Researcher: Stage V sporulation protein S offers a site where a helix meets neighbouring strands. A binder must cover its exposed hydrophobic side chains while accommodating the polar and charged groups around them.

The target sequence is: MDVIKVKANSRTAAVAGAIAGVIREHKHAEVQAIGAGAVNQAIKALVLAKGYLAEDGISIVAVPEFVDVEIDGKVRTAIKLIVEPR

The starting minibinder, 63 residues long, is: MSEKEKEITEDFLDNFKFVTKFFNEQLEEAGADDPERRRMIIKIMAYQQKENYKDYVEELKEA

Structure prediction before any mutation:
Amino acid sequence: MDVIKVKANSRTAAVAGAIAGVIREHKHAEVQAIGAGAVNQAIKALVLAKGYLAEDGISIVAVPEFVDVEIDGKVRTAIKLIVEPR
Amino acid sequence: MSEKEKEITEDFLDNFKFVTKFFNEQLEEAGADDPERRRMIIKIMAYQQKENYKDYVEELKEA
């Protein structure tokens, strides 16, 4: 099961669709973003995905956490959102 | 304030409000019995808002 990686220029609706799809199929999604812009987009996409899933009668919760990721030999701080039905 | 600077400021304020609302919802979900989770949620929100502010300052310098 892959992590949904969000960038600052990611399209909100596309990310939201991906989150909703993973939740419908697997009941568990992980959304990861590095940098303030990407995290803003991830949160916006999650709010939109909550709306999509509510139409299916699915309610979700998102638990944020810090994670360190290695990019080009350097450690960057990312925010990961662990998304599950409640 | 120029039109570009107004746009940058409005974007920052919108993101600030949106992020605050999102994390407040997570605090409500965490419940009273999990103070470590509540503390972590606040820490992550503070981090994100600080990073948004740093980006805002940089964008103003370039405007």

How do they meet?

Modeller: Every structure here is predicted, and every outcome is computed from those structures rather than measured. The binder's first helix lies against target I43, L46 and V47, reaching K50 and R86. Its second helix covers target P64, F66 and I79, reaching A36 and N40. Each round makes substitutions in the parent sequence, the best design so far, and is compared with it.

Researcher: What does R37→V do in the binder's second helix?

Modeller: It ranks far lower. Binder R37 only grazes target V61 and V63, yet with valine there the binder cannot be placed reliably. Such light contacts do not explain so large a drop.

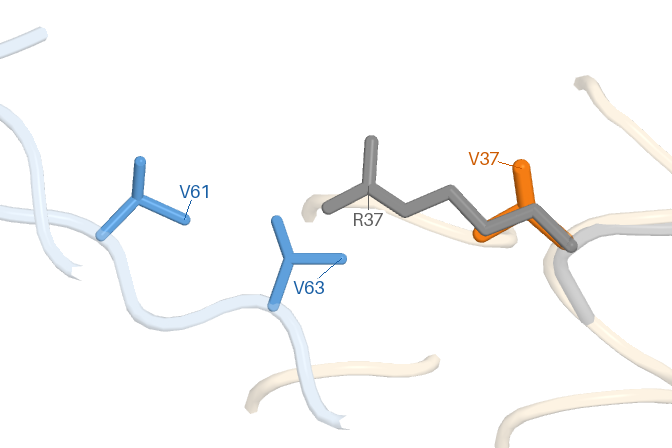
R37→V overlaid on the parent's pose near target V61 and V63, with the old side chain gray, the new one orange and target residues blue. Here and below, any dashes link polar atoms that lie close in one sampled model; the description keeps to bonds found in a majority of the models.

Researcher: What about E29→R in the first helix, with I44→V and E51→F in the second?

Modeller: Together they are predicted to destabilize the complex greatly. In the parent sequence, binder E29 forms a salt bridge with target R86, binder I44 rests on target P64, E65, F66 and I79, and binder E51 skims target A36. Arginine might repel R86, but the variant has no dependable pose and the substitutions are not separated.

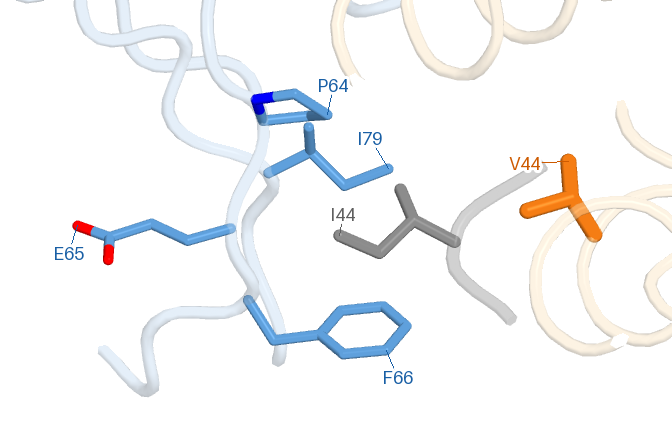
I44→V overlaid on the parent's pose, with target P64, E65, F66 and I79.

Researcher: And E25→I and Q26→I in the first helix, plus K43→I in the second?

Modeller: That ranks much lower, with no trustworthy arrangement. Binder E25 originally pairs with target K50, binder Q26 brushes target V61 and A62, and binder K43 leans on target F66. Isoleucine cannot keep the salt bridge, which may be part of the cost.

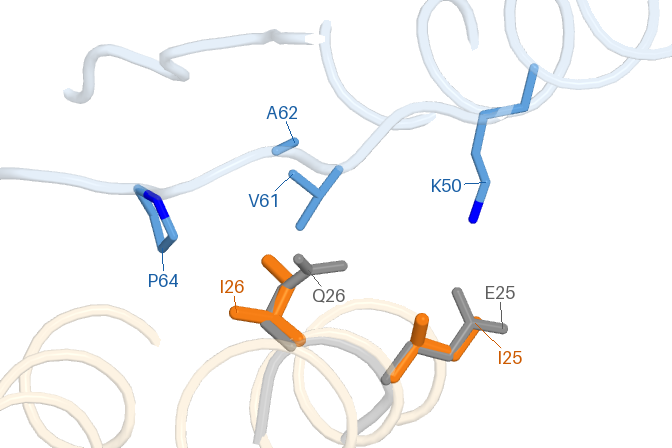
Q26→I and E25→I overlaid on the parent's pose, with target K50, V61, A62 and P64.

Researcher: How does Y47→M fare in the second helix?

Modeller: It is predicted to destabilize the complex sharply. The tyrosine lies against target F66, T77 and I79, while the methionine variant's placement is uncertain. A flexible chain probably cannot replace the broad, rigid ring on this strand surface.

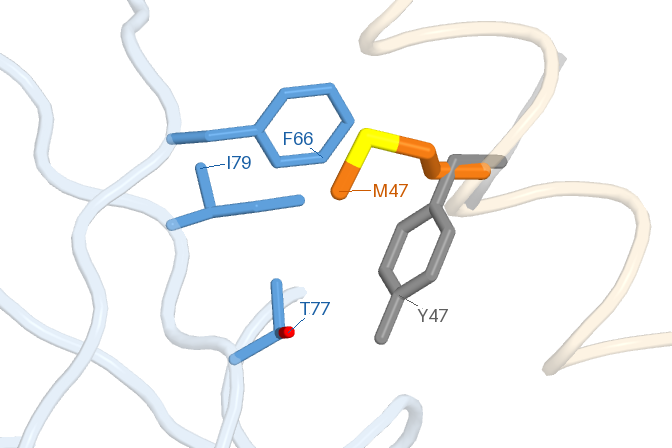
Y47→M overlaid on the parent's pose, with target F66, T77 and I79.

Researcher: Suppose the binder takes F18→H, K43→E and Y47→K.

Modeller: It ranks far lower and lacks a reliable pose. Binder F18, in the first helix, had covered target I43, K44 and V47, and the other two had touched target F66. Losing the tyrosine is a plausible cause, given the previous round, though any of the three could contribute.

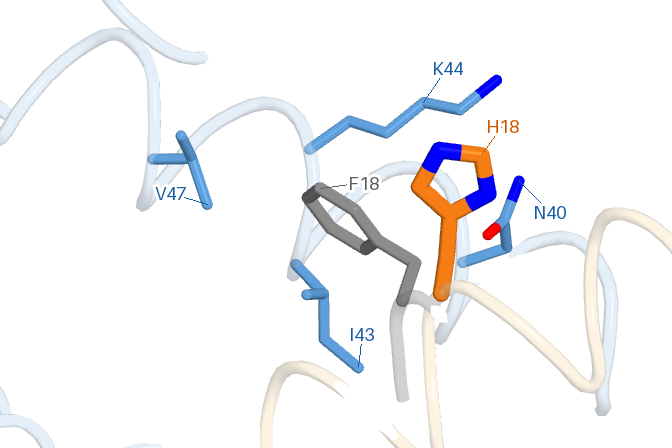
F18→H with target N40, I43, K44 and V47.

Researcher: What about F18→A, with Y56→F and E62→N in the second helix?

Modeller: This ranks higher and becomes the parent sequence. Alanine gives up the ring's packing and only grazes target I43 and K44, while binder positions 56 and 62 have no persistent target contact before or after. Elsewhere, binder D14 gains a salt bridge to target K44, binder V19 meets target I43, and binder Q48 packs against target A36. Removing bulk may let the helices settle differently, but the gain belongs to the set.

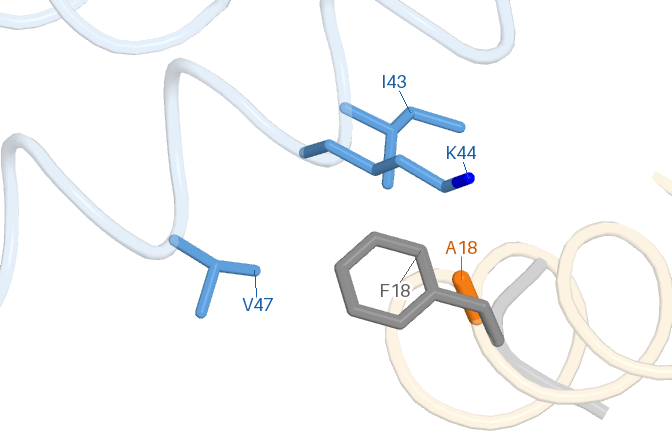
F18→A with target I43, K44 and V47.

Researcher: What happens with the binder reversal F56→Y?

Modeller: The ranking is essentially unchanged, so F56 stays. Neither ring engages the target steadily, suggesting that this position contributes little to the preceding gain.

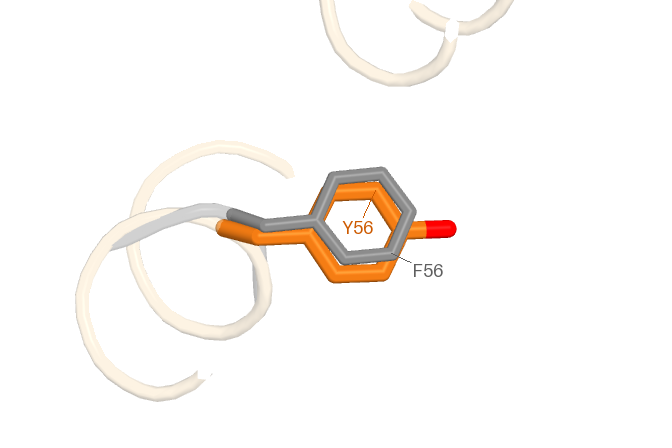
F56→Y, with no target residue close enough to draw.

Researcher: And E25→Q and Q26→E, with Q48→M in the second helix?

Modeller: They are predicted to destabilize the complex strongly, leaving its geometry uncertain. In the parent sequence, binder E25 pairs with target K50 and binder Q26 touches target P64. Binder Q48 nestles against target A36 and V39, hydrogen bonding to the A36 backbone and to N40. Methionine lacks the amide for those bonds, although the altered charges may matter too.

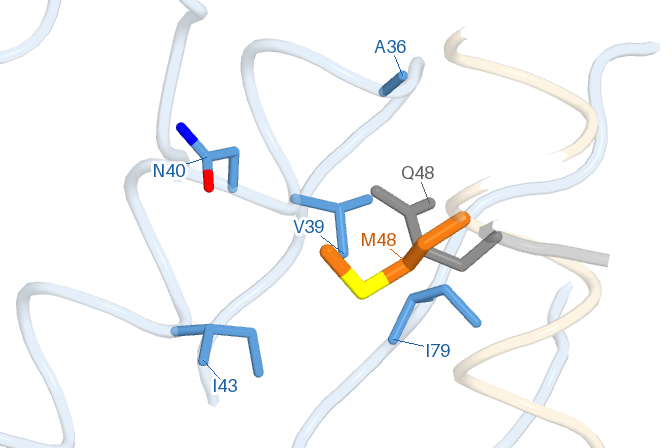
Q48→M with target A36, V39, N40, I43 and I79.

Researcher: What does D55→R do, farther along the second helix?

Modeller: It ranks far lower. The aspartate lightly touches target A36 and G37; the arginine finds no steady partner, and the binder adopts a different pose. Charge reversal or extra length could disfavor the earlier arrangement, but these sparse contacts leave the cause open.

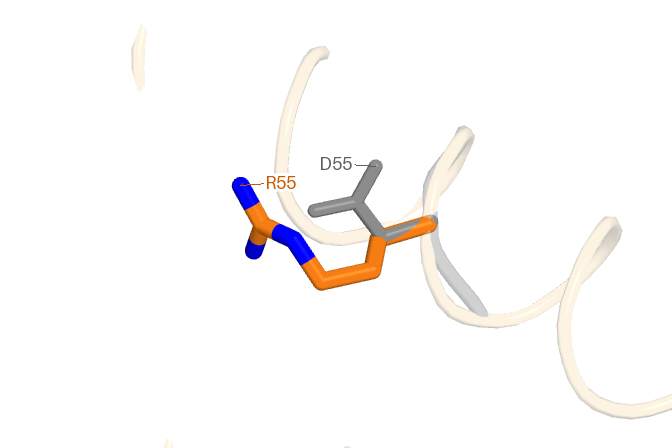
D55→R with the old binder overlaid on the new pose and no target residue close enough to draw.

Researcher: How does the binder respond to I44→V alone?

Modeller: That is predicted to stabilize the complex, and it is carried forward. Valine keeps target P64, F66 and I79 but lets go of E65. Binder F23 gains target I43, binder Q26 gains target A62, and binder E29 switches its salt bridge from target R86 to K50. Binder D14 and F22 lose target K44 and A62, respectively. Being one carbon smaller may let both helices reseat. This substitution also appears in a much lower-ranking trio on the starting sequence, so a group's result need not apply to each member.

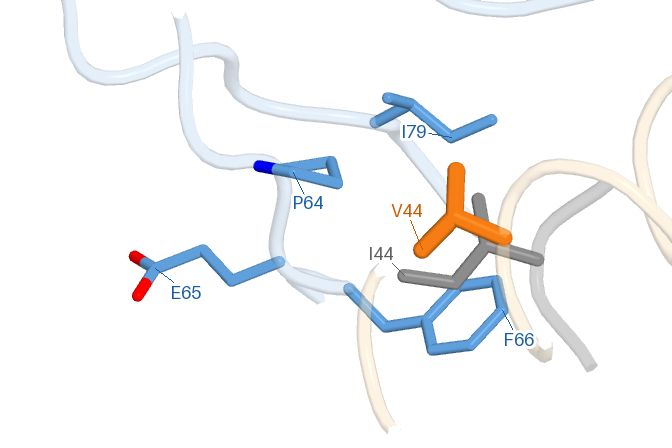
I44→V with target P64, E65, F66 and I79.

Researcher: What about Q48→F in this parent sequence?

Modeller: It ranks much lower, with no credible placement. Glutamine touches target V39 and hydrogen bonds to target A36 and N40. Phenylalanine can make neither bond, and its ring may also crowd the site.

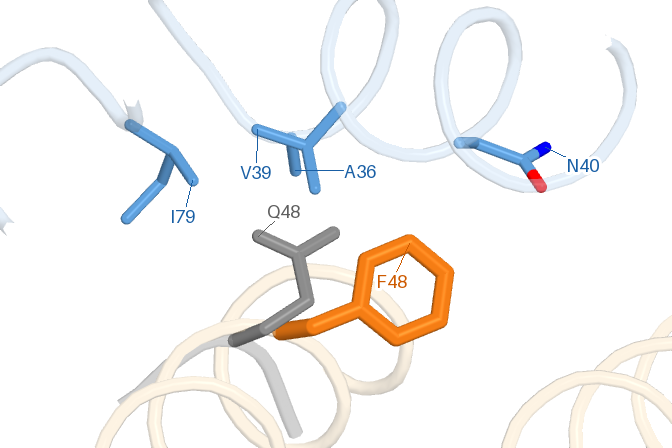
Q48→F with target A36, V39, N40 and I79.

Researcher: And Q48→N at the same position?

Modeller: That too ranks far lower. Asparagine sits against target A36 and V39, but both hydrogen bonds disappear. Binder F22 also trades target L81 for A62, and binder E29 returns its salt bridge to target R86. The amide remains, but one methylene less apparently leaves it short of its partners.

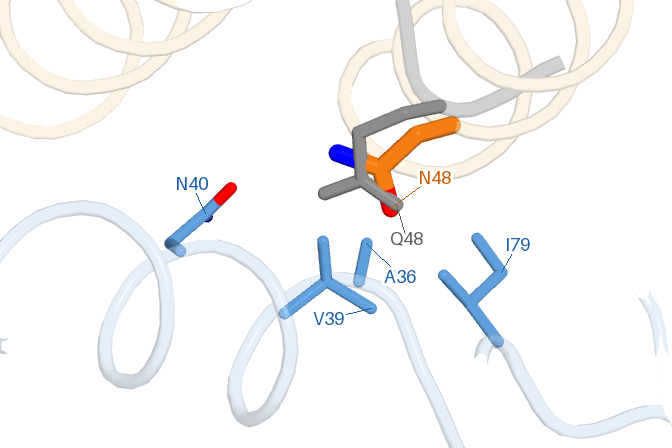
Q48→N with target A36, V39, N40 and I79.

Researcher: What comes of E29→Y in the first helix?

Modeller: It ranks about level and is not kept. Tyrosine loses the salt bridge to target K50 while preserving contact with target V61 and R86, so that bridge looks dispensable.

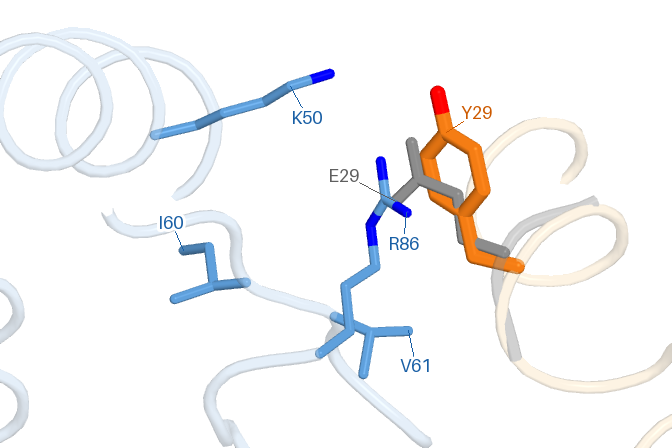
E29→Y with target K50, I60, V61 and R86.

Researcher: How about Q48→L in the second helix?

Modeller: It is predicted to destabilize the complex greatly. Leucine fits against target A36 and V39, but cannot hydrogen bond to the A36 backbone or N40. Hydrophobic packing seems unable to compensate for glutamine's polar contacts.

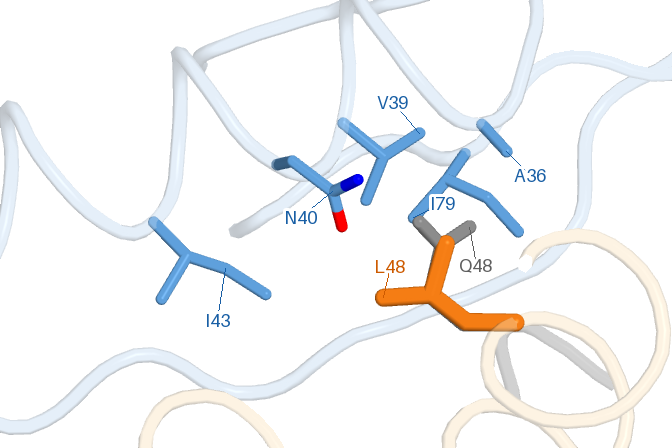
Q48→L with target A36, V39, N40, I43 and I79.

Researcher: What does A18→L do in the first helix?

Modeller: The ranking hardly moves, and alanine stays. Where alanine just skims target I43, leucine rests on I43 and K44, but binder V19 loses its own contact with I43. The gain and loss may cancel.

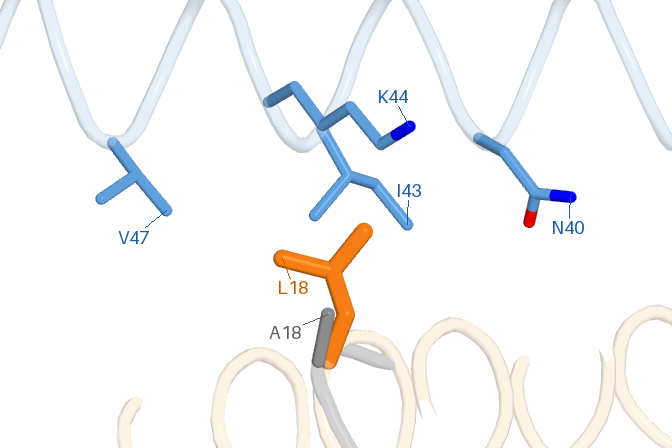
A18→L with target N40, I43, K44 and V47.

Researcher: Suppose the binder combines Q26→E, Y47→K and Q48→F.

Modeller: It ranks far lower and has no dependable pose. In the parent sequence, Q26 hydrogen bonds to the backbone of target A62, binder Y47 covers target F66, T77 and I79, and binder Q48 bonds to target A36 and N40. Q48→F already causes a large drop alone, so this says little about the other two.

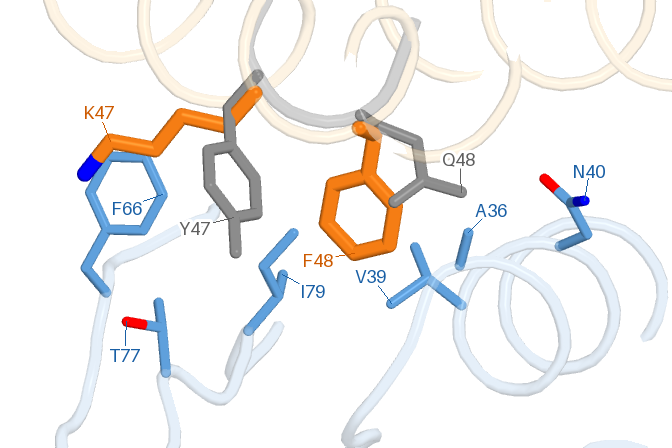
Q48→F and Y47→K overlaid on the parent's pose, with target A36, V39, N40, F66, T77 and I79.

Researcher: And E29→N in the first helix?

Modeller: Predicted stability is much the same, and the parent sequence stands. Asparagine loses the salt bridge to target K50, keeps target V61 and hydrogen bonds to target R86, while binder E25 adds packing against K50. This position apparently has several ways to fit.

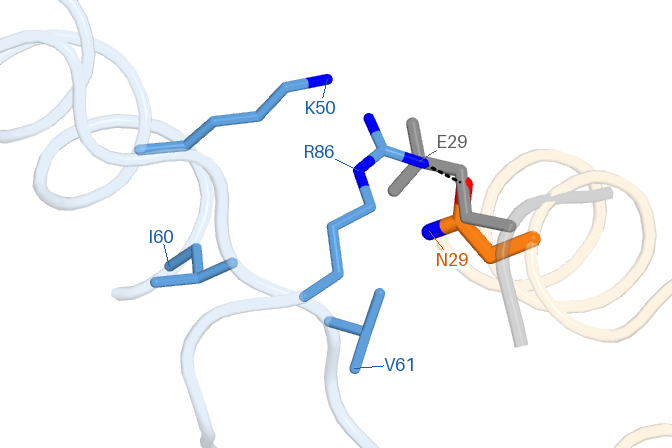
E29→N with target K50, I60, V61 and R86.

Researcher: What about M40→Q, V44→I and V57→I, all in the second helix?

Modeller: The set ranks lower and is not kept. Binder M40 lies on target E65 and F66, whereas glutamine only brushes F66. Binder I44 regains target E65, and binder position 57 still has no steady contact. The contacts that binder F23, Q26 and E29 gained with valine vanish, while binder D14 recovers target K44 and binder F22 gains target A62 and P64. Undoing I44→V probably contributes, and the lost methionine packing may too.

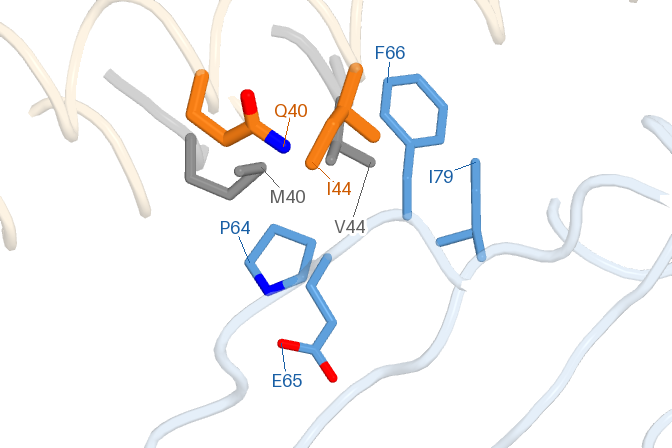
V44→I and M40→Q with target P64, E65, F66 and I79.

Researcher: Which design ranks highest overall?

Modeller: The binder carrying F18→A, I44→V, Y56→F and E62→N. It ranks far higher than the start, and its interface is predicted with confidence.

Its sequence is: MSEKEKEITEDFLDNFKAVTKFFNEQLEEAGADDPERRRMIIKVMAYQQKENYKDFVEELKNA

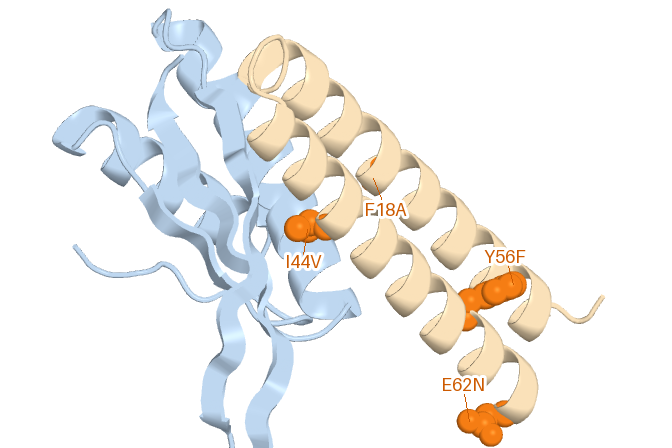
The whole final complex, with the target pale blue, the binder pale orange and side chains that differ from the start as orange spheres.

Researcher: What does this target want from a binder?

Modeller: The predictions favor a precise polar contact beside closely fitted hydrophobic packing. At binder position 48 they favor glutamine, whose length and amide reach the target's A36 backbone and N40; binder N52 also bonds to N40. Over target F66 and I79 they favor tyrosine at binder position 47 and the compact valine at 44, with binder M40 and I41 extending the packing along that strand region.

On the first helix, binder V19, F22 and F23 cover target I43, binder E25 pairs with target K50, and binder Q26 bonds to the target's A62 backbone, though none is varied alone. There is latitude at binder position 18, for alanine or leucine, and at 29, for glutamate, tyrosine or asparagine.

The predictions disfavor a shorter or nonpolar side chain at binder position 48 and methionine at 47. They also disfavor the binder substitutions R37→V and D55→R, so a residue with little target contact is not necessarily free to change.